User: A phenylalanine stands out on one helix of my target, a STAS/SEC14 domain-containing protein from Alteromonadaceae, at a site otherwise made largely of loops.
The target is: MQETAHGNFSIEVDGRLLINRYSEGFNIVGINALTSALLDAAKSLDKWVLLQLPEPSAGLTNDAIPVMLHAYNQLQKAGCVAVGLHDNSLFVRAGYTHKGITVTLPFLIDKEESKLRSWLMARLDD
My starting minibinder, 91 residues long, is: LSEESGRRILTRELVSEDGKVKATLTYDRRTKRLDVEFEGDPSNPEVFLEFLGRILSAVINLQINYGPPSREQQRENIRRLQEAVLRFLAQ

Computed backbone of the complex, before any changes:
Amino acid sequence: MQETAHGNFSIEVDGRLLINRYSEGFNIVGINALTSALLDAAKSLDKWVLLQLPEPSAGLTNDAIPVMLHAYNQLQKAGCVAVGLHDNSLFVRAGYTHKGITVTLPFLIDKEESKLRSWLMARLDD
Amino acid sequence: LSEESGRRILTRELVSEDGKVKATLTYDRRTKRLDVEFEGDPSNPEVFLEFLGRILSAVINLQINYGPPSREQQRENIRRLQEAVLRFLAQ
Repeated sequence: MQETAHGNFSIEVDGRLLINRYSEGFNIVGINALTSALLDAAKSLDKWVLLQLPEPSAGLTNDAIPVMLHAYNQLQKAGCVAVGLHDNSLFVRAGYTHKGITVTLPFLIDKEESKLRSWLMARLDD
Repeated sequence: LSEESGRRILTRELVSEDGKVKATLTYDRRTKRLDVEFEGDPSNPEVFLEFLGRILSAVINLQINYGPPSREQQRENIRRLQEAVLRFLAQ
């Protein structure tokens, strides 16, 4: 019996900026669904950046965190040059802090969404 | 196994890797409300952060197996879990 995807997300495309809002708990299947949706949303873009905006309710299961960290490498191979993550959920921040962020693309976590947006747009100019 | 599968109120107990923290999860299959209670000593932050991941995994597995909440109820469940964590860490 296969698990169903858990976790809620949306993706908005604003030029070369993808904005991913998400909430509730993500299992591995949910992270894979999110990753596929991001890749689909960016498939016509050769260079893009990702802004992730978890709601306070968001979180990832312990086994989904390394899957998400690996997924950033997939996004990078598909043209993503930076990820900004809004520090808005205790469980998202706790999970990433515990596992460490071991991705090769530029990655910034910050409580200020405006700082993330400015930083991401600067990465597009590189 | 089959006795618990017929119960309205489901309970899970988890213990941290160092044995110093216990979490008791209570899930009401009718209302889809989650309650979590902590006890013990969370002074090792690496162990406690790993433990939080196990708790979220257990919550999601309960909900998959026994009936998921509405989106609104899940937001409330996770908010309440986050508040319980913060209260536990503040003591």
How do they meet?

Advisor: The binder lays its second and third helices across the site, which includes that residue, the target's Phe91. All structures and binding changes here come from computation, with no measurement to confirm them.

User: Tell me whether the Leu56Ile mutant gains or loses affinity.

Advisor: It is predicted to lose affinity, so the starting design stays. Leu56, on the binder's second helix, rests against the target's Gly59 and Leu60. With isoleucine, the binder cannot be placed reliably. Branching close to the backbone may fit this loop poorly.

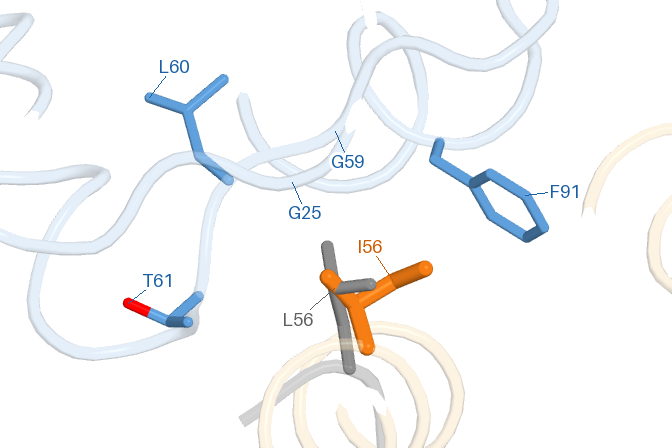
Leu56Ile near target Gly25, Gly59, Leu60, Thr61 and Phe91, with the old side chain gray, the new one orange and target residues blue. These views use one predicted model apiece and draw its polar contacts as dashes; the text goes by what most predictions agree on, which may be fewer bonds.

User: I'm planning to introduce Arg71Gln + Gln74Trp. What happens to binding?

Advisor: Predicted binding increases, and this mutant becomes the current lead. On the binder's third helix, position 71 trades contact with target Asn8 for Glu24. Gln74 lay against target Glu24 alone, whereas Trp74 covers Glu24 and Gly25 and hydrogen-bonds to the backbone of target Ser57. Elsewhere, binder Ser57 settles against target Asn62, and binder Ile60 takes over from Leu56 against target Leu60. A broad ring with a hydrogen-bond donor plausibly suits these loops, though this pair alone cannot assign the credit.

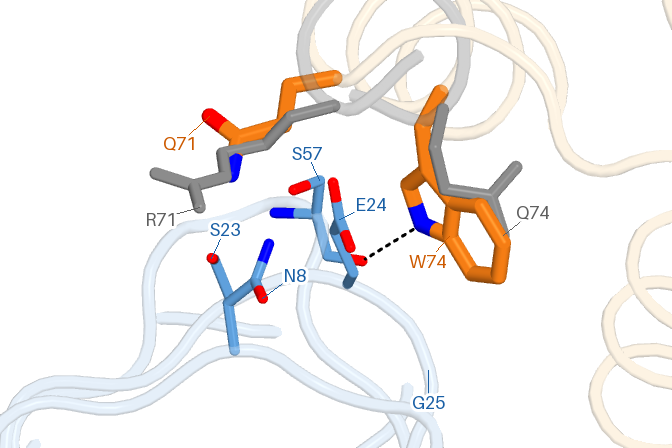
Arg71Gln + Gln74Trp near target Asn8, Ser23, Glu24, Gly25 and Ser57.

User: Give me a call on Leu81Arg: keep, cut, or indifferent?

Advisor: Cut; predicted binding worsens sharply. Leu81, on the binder's third helix, lies against target Phe91, and the arginine mutant has no dependable docking arrangement. The likely cost is burying a charge at a hydrophobic contact.

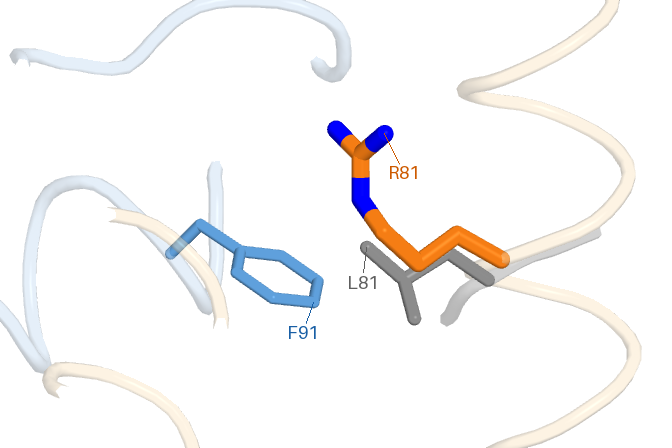
Leu81Arg beside target Phe91.

User: Does Trp74Leu + Arg75Pro weaken the interaction?

Advisor: Yes, it greatly weakens the modelled interaction. Binder Trp74 supplies its loop contacts, while Arg75 forms a salt bridge with target Glu55 and touches target Ser57. With both replaced, no convincing complex emerges. Leucine cannot make the ring's hydrogen bond and proline tends to disrupt helices, so either could be responsible.

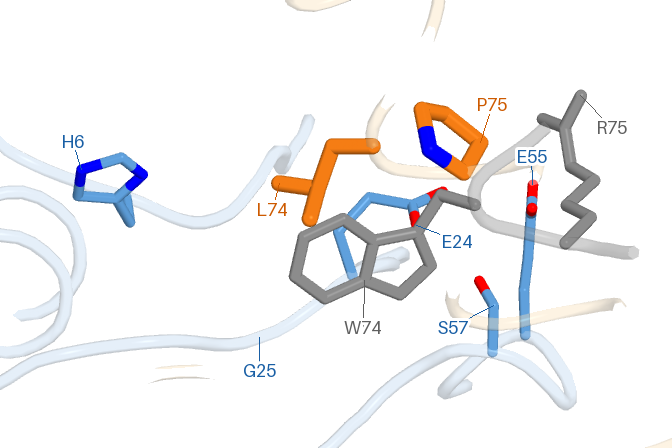
Trp74Leu + Arg75Pro near target His6, Glu24, Gly25, Glu55 and Ser57.

User: What happens when the binder carries Glu50Lys?

Advisor: Binding is expected to deteriorate. Glu50, on the binder's second helix, leans on target His98. Lysine finds no lasting partner, and binder Arg75 also slips off target Ser57. The histidine may prefer an acidic neighbor to a positive one.

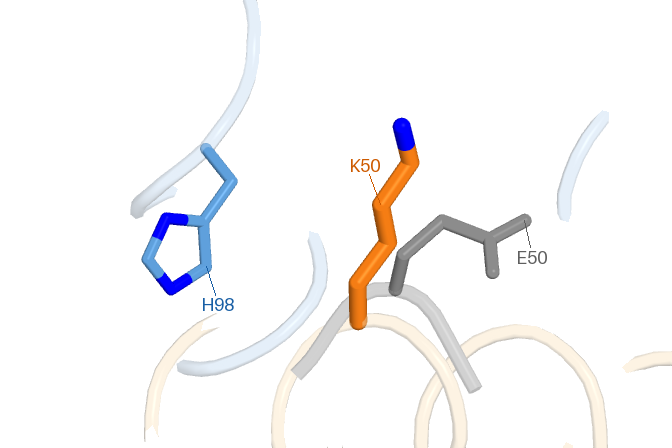
Glu50Lys beside target His98.

User: Does the Arg75Leu mutant gain or lose affinity?

Advisor: It loses a great deal of predicted affinity. Arginine reaches target Glu55 and Ser57, while leucine leaves the binder's placement uncertain. A bulky hydrophobic group may be unwelcome at this polar spot; whether the lost salt bridge itself matters cannot be told from this mutant.

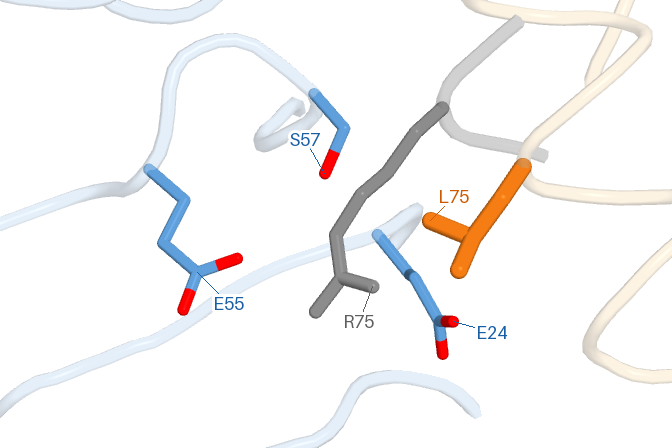
Arg75Leu near target Glu24, Glu55 and Ser57.

User: Suppose I introduce Leu56Met. What happens to binding?

Advisor: Computed binding increases, so Met56 joins Gln71 and Trp74 in the current lead. Just before this mutation, binder Leu56 contacts target Phe91; methionine reaches both Phe91 and Gly59. Its flexible, unbranched chain probably fills the space between helix and loop better than leucine or isoleucine does.

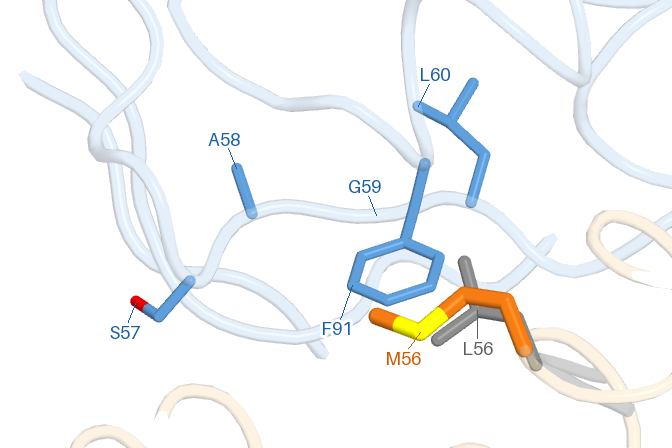
Leu56Met near target Ser57, Ala58, Gly59, Leu60 and Phe91.

User: Your call on Gln71Arg: keep, cut, or indifferent?

Advisor: Indifferent; predicted binding is about flat, and Gln71 stays. In the current lead, glutamine hydrogen-bonds to target Ser23. Arginine instead forms salt bridges with target Glu24 and Glu55, apparently an even trade. Since this restores the starting residue, it suggests that binder Trp74 drives the earlier paired gain.

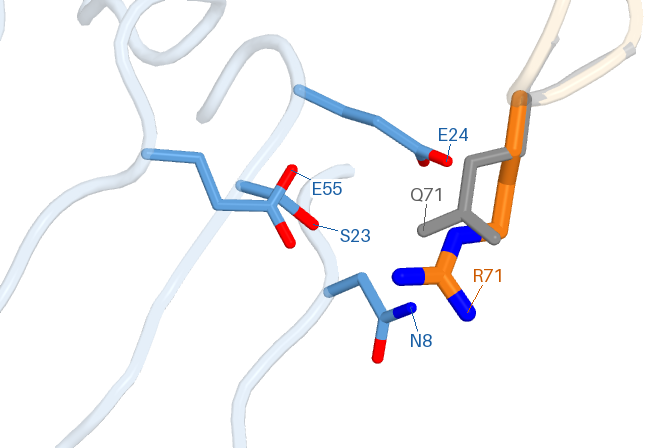
Gln71Arg near target Asn8, Ser23, Glu24 and Glu55.

User: Does Asn61Asp weaken the interaction?

Advisor: Yes, it is predicted to. Asn61, on the binder's second helix, only grazes target Thr61, and aspartate holds no consistent contact. So small a change in contacts does not explain the loss.

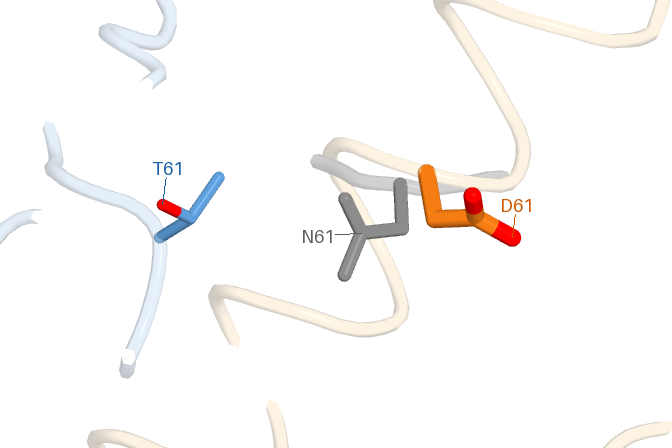
Asn61Asp beside target Thr61.

User: What happens to binding with Gly53Ser?

Advisor: Binding is expected to improve, and Ser53 enters the current lead. Glycine, on the binder's second helix, scarcely reaches target Asn62, whereas serine hydrogen-bonds to it. A small polar side chain seems to suit this gap, and replacing glycine may also steady the helix.

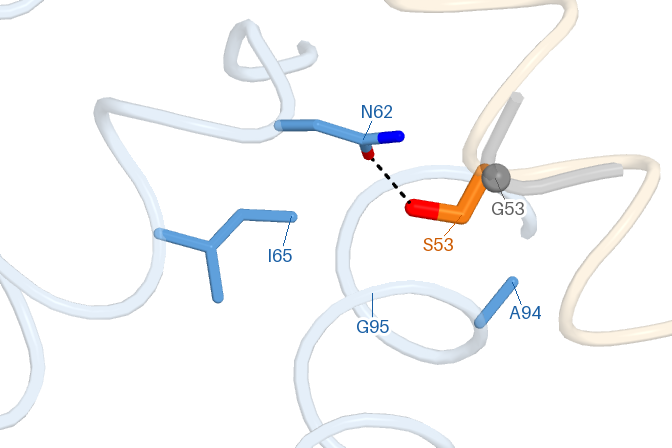
Gly53Ser near target Asn62, Ile65, Ala94 and Gly95.

User: Tell me whether Gln71Glu + Val85Ile gains or loses affinity.

Advisor: Neither; computed affinity is essentially unchanged, and neither mutation is kept. Binder Glu71 still touches target Glu24, but loses the hydrogen bond to Ser23 and brings negative charge near Glu24 and Glu55. Farther along the third helix, Val85 brushes target Leu90, while isoleucine sits against target Phe91. Better packing might offset repulsion, or both effects might be small.

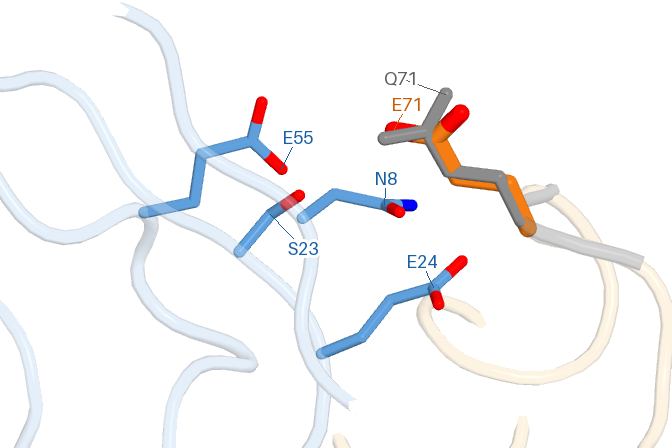
Gln71Glu near target Asn8, Ser23, Glu24 and Glu55.

User: I'm considering Arg75Ala. What happens to binding?

Advisor: Predicted binding stays put, and the current lead retains Arg75. Alanine gives up the salt bridge to target Glu55 and only skims target Ser57. The bridge therefore looks dispensable here, which points to leucine's own bulk or shape as the earlier problem.

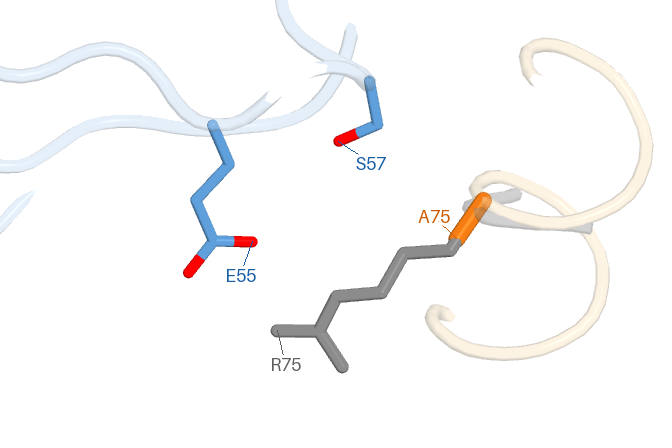
Arg75Ala near target Glu55 and Ser57.

User: Keep, cut, or indifferent on Gln71Glu + Arg75Met?

Advisor: Cut; modelled binding worsens greatly. Binder Glu71 loses the bond to target Ser23 and sits by the like-charged Glu24. Binder Met75 cannot pair with target Glu55 and hardly meets target Ser57. Adding an acid while removing the nearby positive charge may be too much for this acidic patch, though methionine's bulk could also contribute.

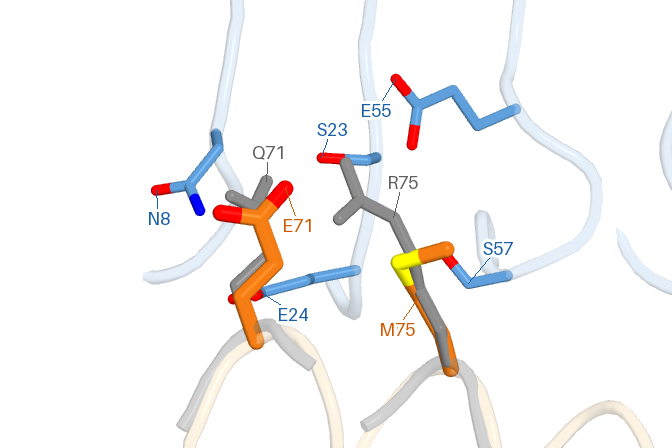
Gln71Glu + Arg75Met near target Asn8, Ser23, Glu24, Glu55 and Ser57.

User: Does Arg75Leu weaken the interaction now that the binder has Ser53 and Met56?

Advisor: Yes, the predicted interaction weakens, though less severely than before. The salt bridge to target Glu55 gives way to a glancing contact with target Ser57. Alanine makes the same exchange without penalty, so the contacts do not explain the difference; a larger hydrophobic group left poorly buried might.

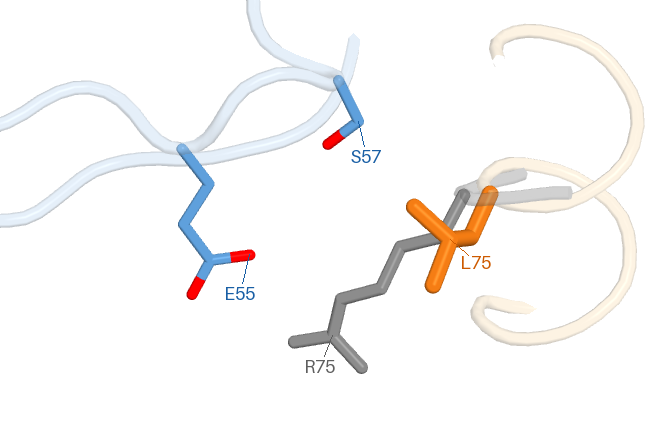
Arg75Leu near target Glu55 and Ser57.

User: What happens when the binder carries Ser57Gln?

Advisor: Binding is expected to deteriorate. At this second-helix position, both residues touch target Thr61 and Asn62 and hydrogen-bond to the Asn62 backbone. However, binder Ser53 loses its own bond to Asn62, even as binder Arg75 gains contact with target Ser57. The longer glutamine may disturb its neighbor one helical turn away.

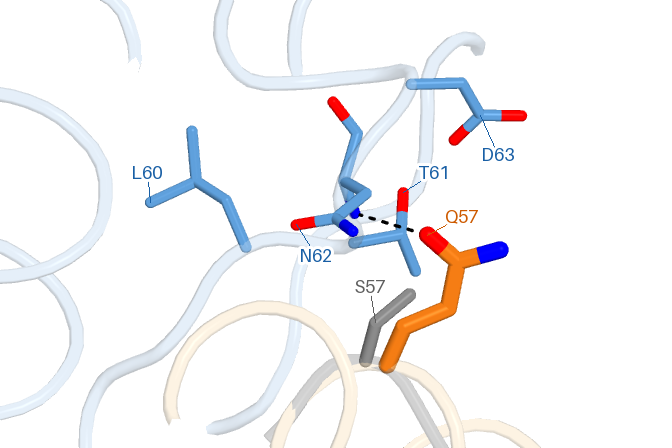
Binder Ser57Gln near target Leu60, Thr61, Asn62 and Asp63.

User: Does the Leu49Lys + Leu81Phe mutant gain or lose affinity?

Advisor: It is predicted to lose affinity. Leu49, on the binder's second helix, nestles against target Ala94, while lysine makes only faint contact with Ala94 and Thr97. Binder position 81 meets target Phe91 with either side chain. Lost hydrophobic packing at 49 is a plausible cause, but the larger ring at 81 cannot be cleared.

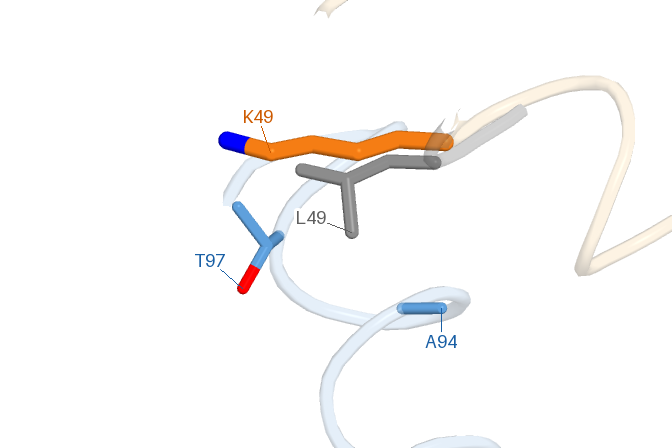
Leu49Lys near target Ala94 and Thr97.

User: If I introduce Met56Lys + Ile64Val, what happens to binding?

Advisor: Predicted binding decreases steeply. Binder Met56 spans target Gly59 and Phe91, and binder Ile64 rests on target His6; the mutant yields no trustworthy bound structure. A charge beside Phe91 is a likely problem, although shortening residue 64 may add to it.

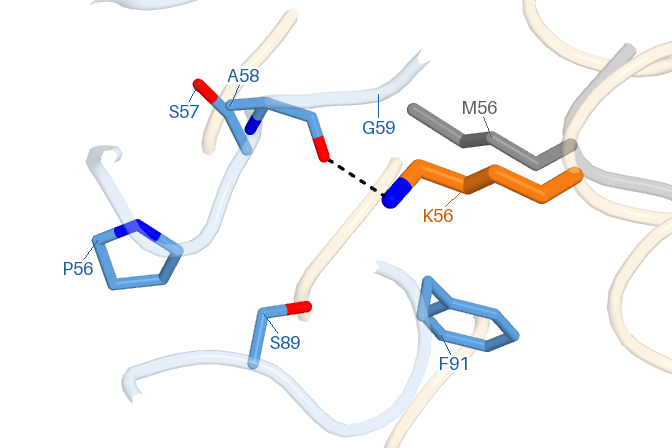
Met56Lys near target Pro56, Ser57, Ala58, Gly59, Ser89 and Phe91.

User: Which design comes out best overall?

Advisor: The one carrying Gly53Ser + Leu56Met + Arg71Gln + Gln74Trp. It is predicted to bind far better than the start, and its interface is modelled with confidence.
Its sequence is: LSEESGRRILTRELVSEDGKVKATLTYDRRTKRLDVEFEGDPSNPEVFLEFLSRIMSAVINLQINYGPPSQEQWRENIRRLQEAVLRFLAQ

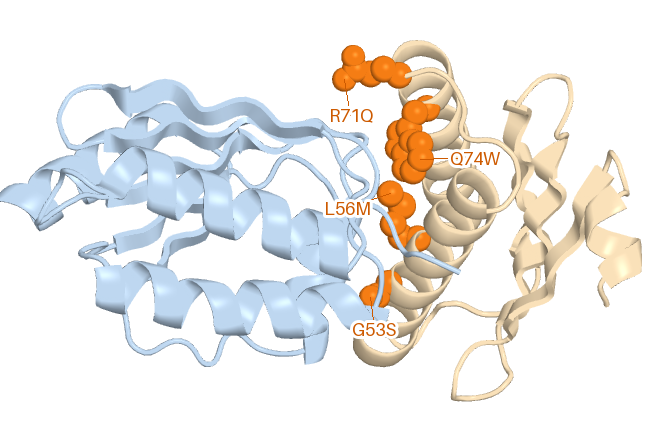
The whole final complex, with the target pale blue, the binder pale orange and side chains that differ from the start as orange spheres.

User: So what does this target want from a binder?

Advisor: The predictions favor hydrophobic side chains around target Phe91: a flexible methionine at binder position 56, with Leu81 and Ile78 alongside. Binder Leu49, Leu52, Ile60 and Ile64 extend the packing, though their individual contributions, like that of Ile78, are untested.

Along the target's loops, they favor tryptophan at binder position 74, combining broad contact with a backbone hydrogen bond, and small serines at 53 and 57 that bond to target Asn62. Binder Glu50 is preferred over lysine beside target His98. Facing the target's acidic Glu24 and Glu55 there is more freedom: binder position 71 accepts glutamine or arginine, and 75 accepts arginine or alanine.

On the binder, the predictions argue against positive charge in the hydrophobic patch, isoleucine at 56, glutamine at 57, aspartate at 61 and leucine at 75. They also strongly disfavor pairing Glu71 with Met75, or Leu74 with Pro75.